# Substitutions at the interface between a nanobody and a MIP18 family-like protein

The target is a MIP18 family-like domain-containing protein from Actinomycetes: MTTPTTPSPTTVADVEEAMRDVIDPELGINVVDLGLVYGIMLEQNTAVIDMTLTSAACPLTDVIEDQSAQALDGLVDGFRINWVWMPPWGPEKITSDGREQMRALGFNI

The starting binder is a nanobody (VHH) of 115 residues: QLQLVESGGGLVQAGGSMRLSCAASRNIGNVLAGWHRQAPGKQRELVAKIFYYFYPYADSVKGRFTISRDNTKNTVYLQMNSLKVEDTAVYYCAAFDSDTVREYWGQGTQVTVSS

Predicted complex (target, then binder):
Amino acid sequence: MTTPTTPSPTTVADVEEAMRDVIDPELGINVVDLGLVYGIMLEQNTAVIDMTLTSAACPLTDVIEDQSAQALDGLVDGFRINWVWMPPWGPEKITSDGREQMRALGFNI
Amino acid sequence: QLQLVESGGGLVQAGGSMRLSCAASRNIGNVLAGWHRQAPGKQRELVAKIFYYFYPYADSVKGRFTISRDNTKNTVYLQMNSLKVEDTAVYYCAAFDSDTVREYWGQGTQVTVSS
């Protein structure tokens, strides 16, 4: 049985999955699995993403913004990243999936 | 641009100890840094990494080598104990620089372990 694919509205889960294509250049692991995404909201198909980084550096935020634009292209009408530095990120925020990836790379975490 | 300079290499007898230093040209904080080595005729391999409080080691050096850092001196260390002839290699320091979003490497320091 074939039915036409009906366009569904973009969800927060869709945005979160797209953000798994955004890679922290220091560790080489996506920002979701590193626990860098603190929250996602949708406002009229615009993604509002609360994020942090392992260090607050202007060139690093530019890299992440550029990758996010690519990852979200065609999925949402726009996005903005609210950079959140409190509470500061620490390795304890890495998710179980992120820890698995780090262990595969040799980390004893 | 971040510069990394290794020192402390040289000739040592098997069973001996040696400490390598990697001096960074500026404060790099808790960024990912580490030591790699390349033995003659072999590919470069990871020896140890340091990131915040995590210290992964290659299986071949666990229990013998210790990585540490002193951010007041902008230096990463590799303490090598119970050295073996197979530890003979050029040892390279690498560190991430968040200001340029790049990994930088030193020129290497030779470690030669004689029997």
């Amino acid at each position: 049985m074939t039915t036409p694919t009906t366009p569904s509205p973009t969800t927060v889960a869709d945005v979160e999955e797209a953000m798994r294509d955004v890679i922290d250049p220091e560790l080489g692991i996506n920002v979701v699995d590193l626990g860098l995404v603190y929250g996602i909201m949708l406002e009229q198909n615009t993604a509002v993403i609360d994020m942090t980084l392992t260090s607050a550096a202007c060139p690093l935020t530019d890299v992440i913004e550029d990758q996010s634009a690519q990852a979200l292209d065609g999925l949402v009408d726009g996005f903005r990243i609210n950079w959140v530095w409190m509470p500061p990120w620490g390795p304890e925020k890495i998710t179980s999936d992120g820890r698995e990836q780090m262990r595969a790379l040799g980390f004893n975490i | 641009q971040l510069q990394l300079v290794e020192s402390g290499g040289g000739l040592v007898q098997a069973g001996g100890s040696m400490r390598l230093s990697c001096a960074a040209s500026r404060n790099i904080g808790n960024v990912l840094a580490g030591w790699h080595r390349q033995a003659p005729g072999k590919q470069r391999e990871l020896v140890a990494k340091i990131f915040y409080y995590f210290y992964p080691y290659a299986d071949s050096v666990k229990g013998r080598f210790t990585i540490s850092r002193d951010n007041t001196k902008n230096t990463v260390y590799l303490q090598m104990n119970s050295l073996k002839v197979e530890d003979t290699a050029v040892y390279y320091c690498a560190a991430f620089d968040s200001d340029t979003v790049r990994e930088y490497w030193g020129q290497g320091t030779q470690v030669t372990v004689s029997s």

The site is made mostly of target loops, around Pro25 to Leu27, Thr54, Trp89 and Gly106 to Ile109. Target helices add Pro59, Leu60, Val63 and Pro91. The nanobody meets this largely nonpolar surface with its binding loops, CDR1, CDR2 and CDR3.

All structures and binding effects here are computed predictions, not measurements. Numbering runs sequentially along each chain and follows no antibody scheme. Every substitution is in the binder, and each variant is compared with the parent, the best design so far.

## 1. Positions 30 and 52

Q: In CDR1, Asn30 only grazes target Glu26. In CDR2, Tyr52 rests on target Trp89 and Pro91 and hydrogen-bonds to the backbone of target Thr54. Does tyrosine in place of Asn30, with histidine in place of Tyr52, affect binding?

A: It seems to: predicted binding weakens, and the parent stays. The variant cannot be placed reliably on the target. Histidine may cover the nonpolar patch less well than tyrosine, but either substitution could be responsible.

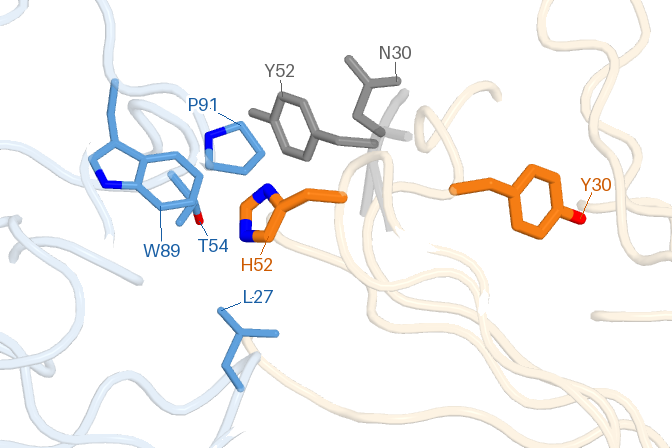
Binder His52 and Tyr30 laid onto the parent's pose, with old side chains gray, new ones orange, and target Leu27, Thr54, Trp89 and Pro91 blue. Dashes in these pictures mark polar contacts in a single prediction; only those that persist from model to model count as bonds in the text.

## 2. Positions 31 and 55

Q: Val31 in CDR1 brushes target Glu26, and Tyr55 in CDR2 brushes target Asn108. Is binding up, down or flat with serine in place of Val31 and threonine in place of Tyr55?

A: Up, in the prediction, and both substitutions carry forward. Binder Ser31 still skims target Glu26, Thr55 has no steady partner, and binder Phe51 gains contact with that same glutamate. The smaller side chains may let the loops settle better, though neither can be credited alone.

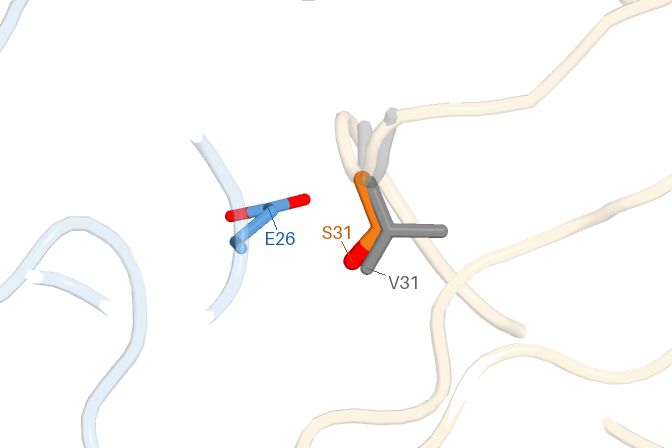
Serine in place of Val31, beside target Glu26.

## 3. Positions 52 and 96

Q: Tyr52 meets target Thr54, Trp89 and Pro91, while Phe96 in CDR3 lies against target Pro25 and Glu26. What happens to binding with tryptophan in place of both?

A: Binding is predicted to improve, making this the new parent. Binder Trp52 gives up the hydrogen bond to target Thr54 but spans target Trp89, Gly90 and Pro91. Binder Trp96 keeps the old partners, and binder Phe51 now reaches target Met102. Broader rings plausibly bury more surface, although their separate contributions are unknown.

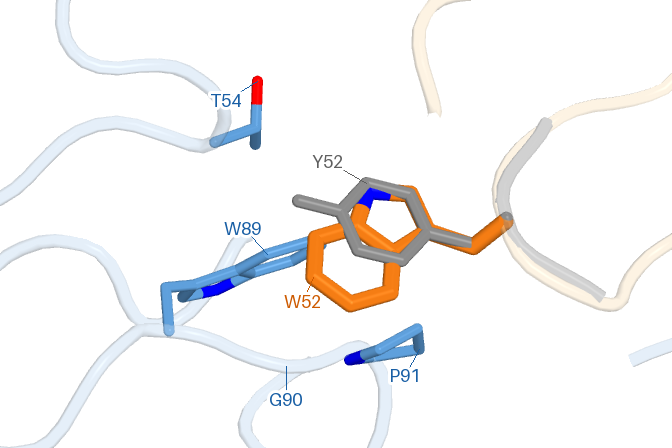
Tryptophan in place of Tyr52, with target Thr54, Trp89, Gly90 and Pro91.

## 4. Positions 51 and 101

Q: Phe51 in CDR2 nestles among target Glu26, Leu27, Thr54, Trp89, Met102 and Phe107. Val101 in CDR3 fits against target Pro25, Pro59, Leu60 and Val63. Can tyrosine in place of Phe51, with tryptophan in place of Val101, be regarded as beneficial?

A: No, the pair is predicted to be strongly detrimental, and the parent stands. No dependable binding arrangement emerges. Both substitutions enlarge residues that are already well surrounded, so crowding at either position is a reasonable guess.

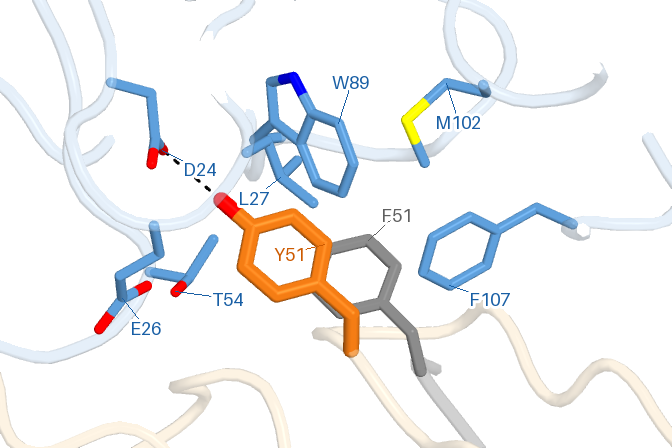
Tyrosine in place of Phe51, among target residues including Glu26, Leu27, Trp89 and Phe107.

## 5. Positions 51 and 55

Q: Phe51 sits in the cluster around target Leu27, Trp89 and Phe107, while Thr55 at most brushes target Asn108. Is threonine in place of Phe51, with valine in place of Thr55, affinity-enhancing, affinity-reducing or affinity-neutral?

A: Affinity-reducing, by a large computed margin, so neither is kept. The modelled complex is too uncertain to read contacts from. Threonine probably cannot fill the space left by a phenyl ring, though the substitution at position 55 may also contribute.

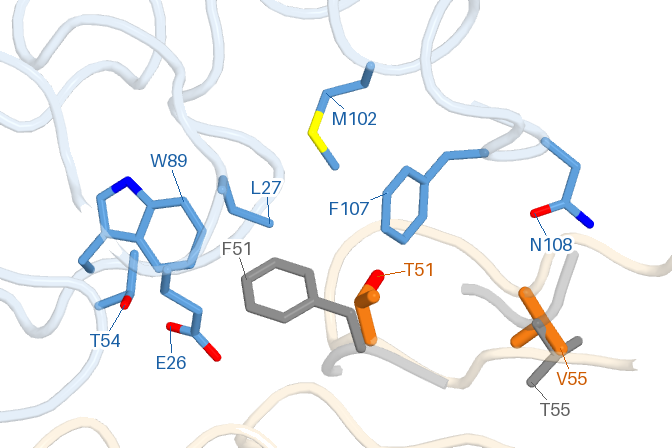
Binder Thr51 and Val55 laid onto the parent's pose, near target Leu27, Trp89, Phe107 and Asn108.

## 6. Position 31

Q: Ser31 makes only glancing contact with target Glu26. Does tyrosine in place of Ser31 affect binding?

A: It seems to: predicted binding weakens sharply, and serine stays. Binder Tyr31 presses against target Glu26 and Ser55, and binder Trp96 picks up target Leu60. These added contacts do not explain the loss. Perhaps a bulky ring strains the way CDR1 sits, a reminder that touching more of the target need not mean fitting it better.

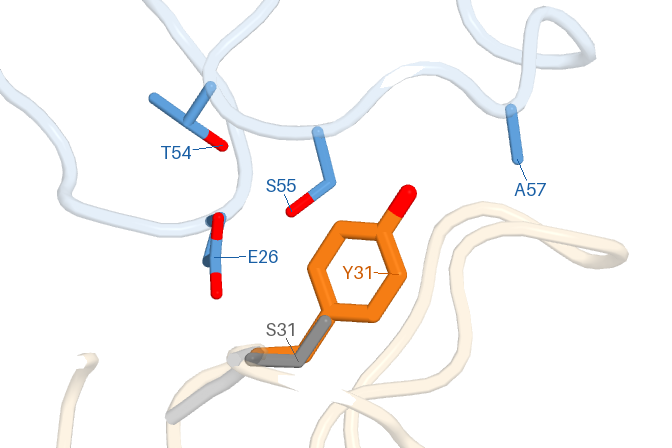
Tyrosine in place of Ser31, with target Glu26, Thr54, Ser55 and Ala57.

## 7. Position 54

Q: Phe54 in CDR2 leans on target Pro91, Phe107 and Ile109. Is binding up, down or flat with isoleucine in place of Phe54?

A: Up, as modelled, and Ile54 joins the parent. It keeps those partners and adds target Asn108, which also gains a hydrogen bond from the backbone of binder Thr55 and contact with binder Pro56. Meanwhile, binder Phe51 loses target Met102 and Phe107. A more compact hydrophobic side chain may let this stretch of CDR2 lie closer to the end of the target chain.

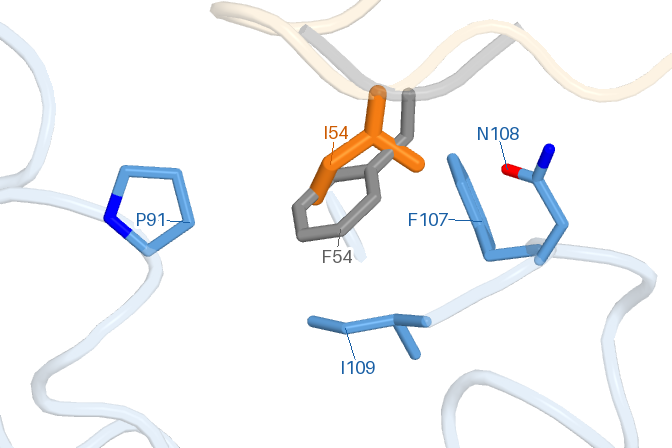
Isoleucine in place of Phe54, with target Pro91, Phe107, Asn108 and Ile109.

## 8. Position 53

Q: Tyr53 in CDR2 rests on target Pro91 and hydrogen-bonds to the backbone of target Glu92. What happens to binding with phenylalanine in place of Tyr53?

A: Binding is expected to deteriorate, so tyrosine remains. The new ring still meets target Pro91, but the hydrogen bond is gone. Since the two residues differ only by a hydroxyl group, that polar link is the likely cause.

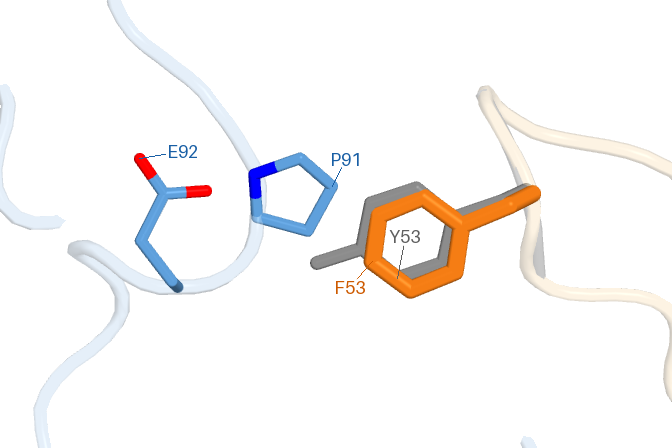
Phenylalanine in place of Tyr53, beside target Pro91 and Glu92.

## 9. Position 52

Q: Trp52 covers target Trp89, Gly90 and Pro91. Can glycine in place of Trp52 be regarded as beneficial?

A: No, it is highly detrimental in the prediction, and tryptophan is retained. The variant finds no convincing position on the target. Glycine removes the whole side chain and loosens the backbone, which suggests that this patch needs a broad ring over it.

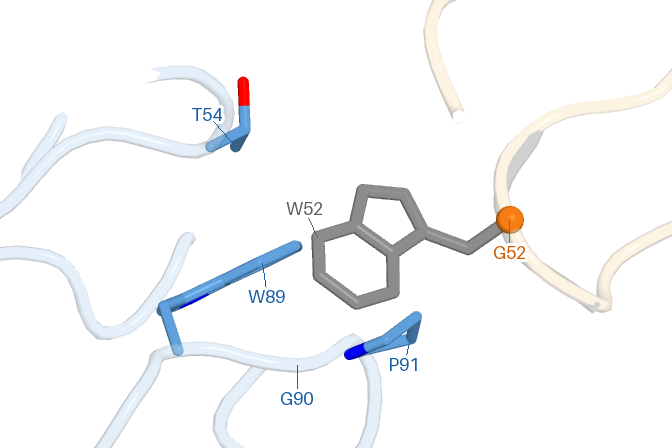
Glycine in place of Trp52, laid onto the parent's pose near target Thr54, Trp89, Gly90 and Pro91.

## 10. Positions 31 and 101

Q: Ser31 skims target Glu26, and Val101 contacts target Pro25, Pro59, Leu60 and Val63. Is tyrosine in place of Ser31, with tryptophan in place of Val101, affinity-enhancing, affinity-reducing or affinity-neutral?

A: Strongly affinity-reducing, as computed, leaving the parent unchanged. There is no trustworthy model of the new contacts. Binder Tyr31 was already very costly alone, so this result says little about Trp101, even though its bulk could plausibly crowd the target helix.

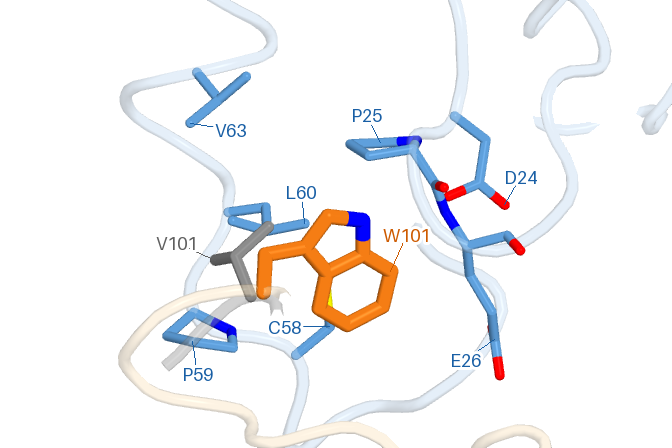
Tryptophan in place of Val101, among target residues including Pro25, Pro59, Leu60 and Val63.

## 11. Position 54

Q: Ile54 touches target Pro91, Phe107, Asn108 and Ile109. Does methionine in place of Ile54 affect binding?

A: It doesn't appear to: predicted binding is about the same, and isoleucine stays. Binder Met54 trades target Asn108 for Met102, and binder Phe51 regains target Met102 and Phe107. Binder Thr55 and Pro56, however, lose their links to target Asn108. The gains and losses seem to cancel, suggesting that either nonaromatic hydrophobic side chain suits this spot.

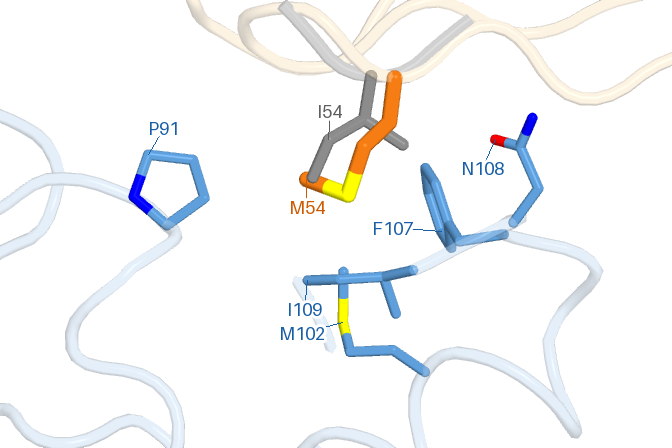
Methionine in place of Ile54, with target Pro91, Met102, Phe107, Asn108 and Ile109.

## 12. Position 32

Q: Leu32 in CDR1 lies against target Glu26 and Phe107, and its backbone hydrogen-bonds to that glutamate. Is binding up, down or flat with arginine in place of Leu32?

A: Down, by prediction, so leucine is kept. Binder Arg32 preserves the contacts with target Glu26 and adds a hydrogen bond to its backbone, but loses target Phe107. A positive charge near a glutamate looks attractive, yet nonpolar contact with the aromatic ring appears to be worth more.

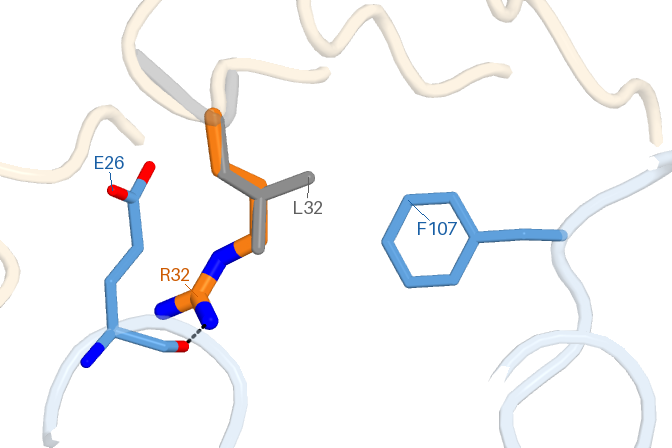
Arginine in place of Leu32, beside target Glu26 and Phe107.

## 13. Position 101

Q: Val101 sits against target Pro25, Pro59, Leu60 and Val63. What happens to binding with aspartate in place of Val101?

A: Modelled binding deteriorates greatly, and valine stays. Binder Asp101 holds on to target Leu60 alone. The likely problem is that a carboxylate must shed water to enter this hydrophobic patch, whose side chains offer no polar partner in return.

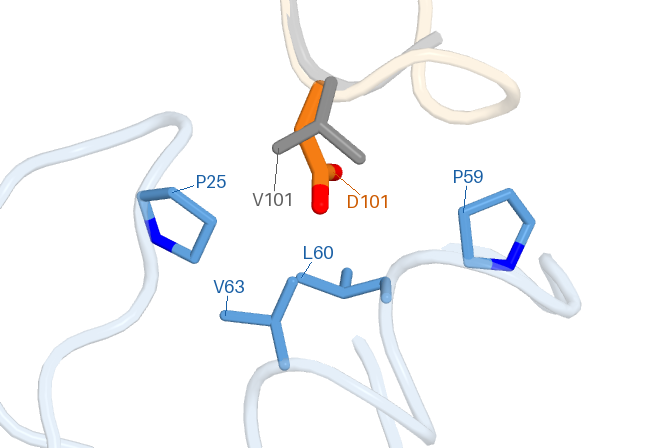
Aspartate in place of Val101, with target Pro25, Pro59, Leu60 and Val63.

## 14. Positions 51 and 99

Q: Phe51 now contacts target Glu26, Leu27, Thr54 and Trp89, while Asp99 in CDR3 just reaches target Ala57 and Pro59. Can glutamate in place of Phe51, with tyrosine in place of Asp99, be regarded as beneficial?

A: No, the computed effect is severely detrimental, and neither carries forward. How the variant would sit is unresolved. A negative charge among nonpolar residues and near target Glu26 is a likely culprit, but the effect of binder Tyr99 cannot be separated out.

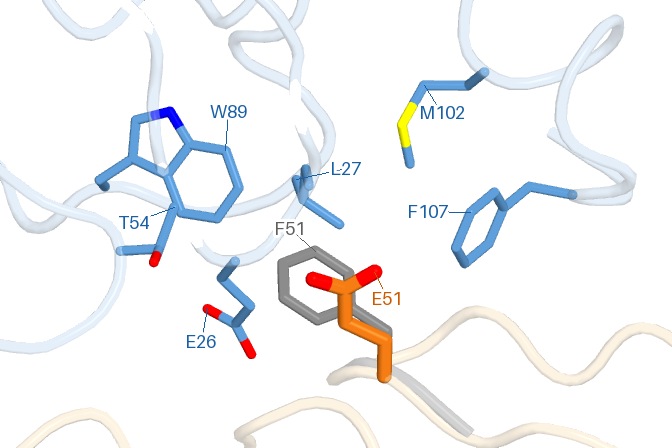
Glutamate in place of Phe51, laid onto the parent's pose near target Glu26, Leu27, Thr54 and Trp89.

## 15. Position 56

Q: Pro56 in CDR2 rests on target Gly106, Phe107 and Asn108. Is glycine in place of Pro56 affinity-enhancing, affinity-reducing or affinity-neutral?

A: Affinity-enhancing, in the prediction, and Gly56 enters the parent. Glycine hardly touches those residues, but its neighbours adjust. The hydrogen bond between binder Thr55 and target Asn108 becomes backbone to backbone, while binder Ile54 loses contact with that asparagine. Binder Lys49 gains target Gly106, and binder Phe51 recovers target Phe107. Removing proline's rigid ring may free the two backbones to pair.

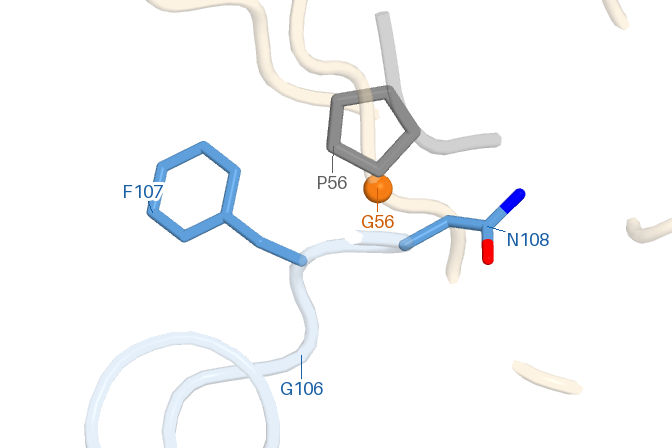
Glycine in place of Pro56, with target Gly106, Phe107 and Asn108.

## 16. Position 31

Q: Ser31 remains in light contact with target Glu26. Does glycine in place of Ser31 affect binding?

A: It doesn't appear to: computed binding stays about level, and the parent keeps serine. Binder Gly31 grazes target Glu26 in much the same way, so the serine hydroxyl probably contributes little.

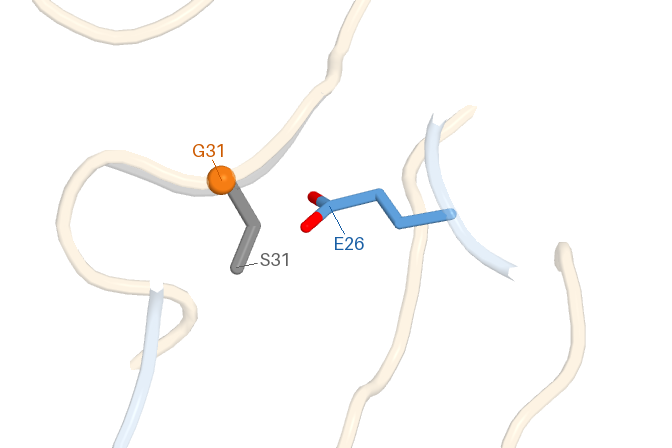
Glycine in place of Ser31, beside target Glu26.

## The resulting design

The best design is variant 15, which carries Ser31, Trp52, Ile54, Thr55, Gly56 and Trp96. It has a confidently modelled interface and is predicted to bind far better than the starting nanobody.

Its sequence is: QLQLVESGGGLVQAGGSMRLSCAASRNIGNSLAGWHRQAPGKQRELVAKIFWYITGYADSVKGRFTISRDNTKNTVYLQMNSLKVEDTAVYYCAAWDSDTVREYWGQGTQVTVSS

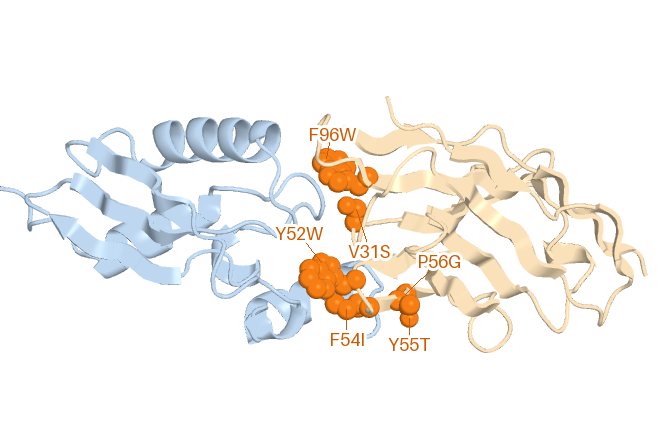
The whole final complex, with the target pale blue, the binder pale orange and side chains that differ from the start as orange spheres.

## What this target wants from a binder

The predictions favor an aromatic core in CDR2. Binder Phe51 sits among target Leu27, Trp89 and Phe107, and binder Trp52 covers target Trp89 to Pro91. Tyrosine is preferred to phenylalanine at binder position 53, although its hydrogen bond is not evident in the final model. Further along the binder loop, they favor isoleucine or methionine at 54 and glycine at 56, with Thr55 pairing backbone to backbone with target Asn108.

The other loops supply mostly nonpolar support. Binder Leu32 meets target Glu26 and Phe107, binder Trp96 lies on target Pro25 and Glu26, and binder Val101 fits the patch formed by target Pro25, Pro59, Leu60 and Val63. Binder position 31 does best with something small, either serine or glycine. Thr55 and Trp96 each entered the binder alongside another substitution, so their individual value is uncertain.

The predictions argue against a bulky ring at binder position 31, arginine at 32, aspartate at 101 and removal of the ring at 52. Every variant that replaces binder Phe51 or puts tryptophan at 101 is also predicted to bind far worse, though always with a second substitution present.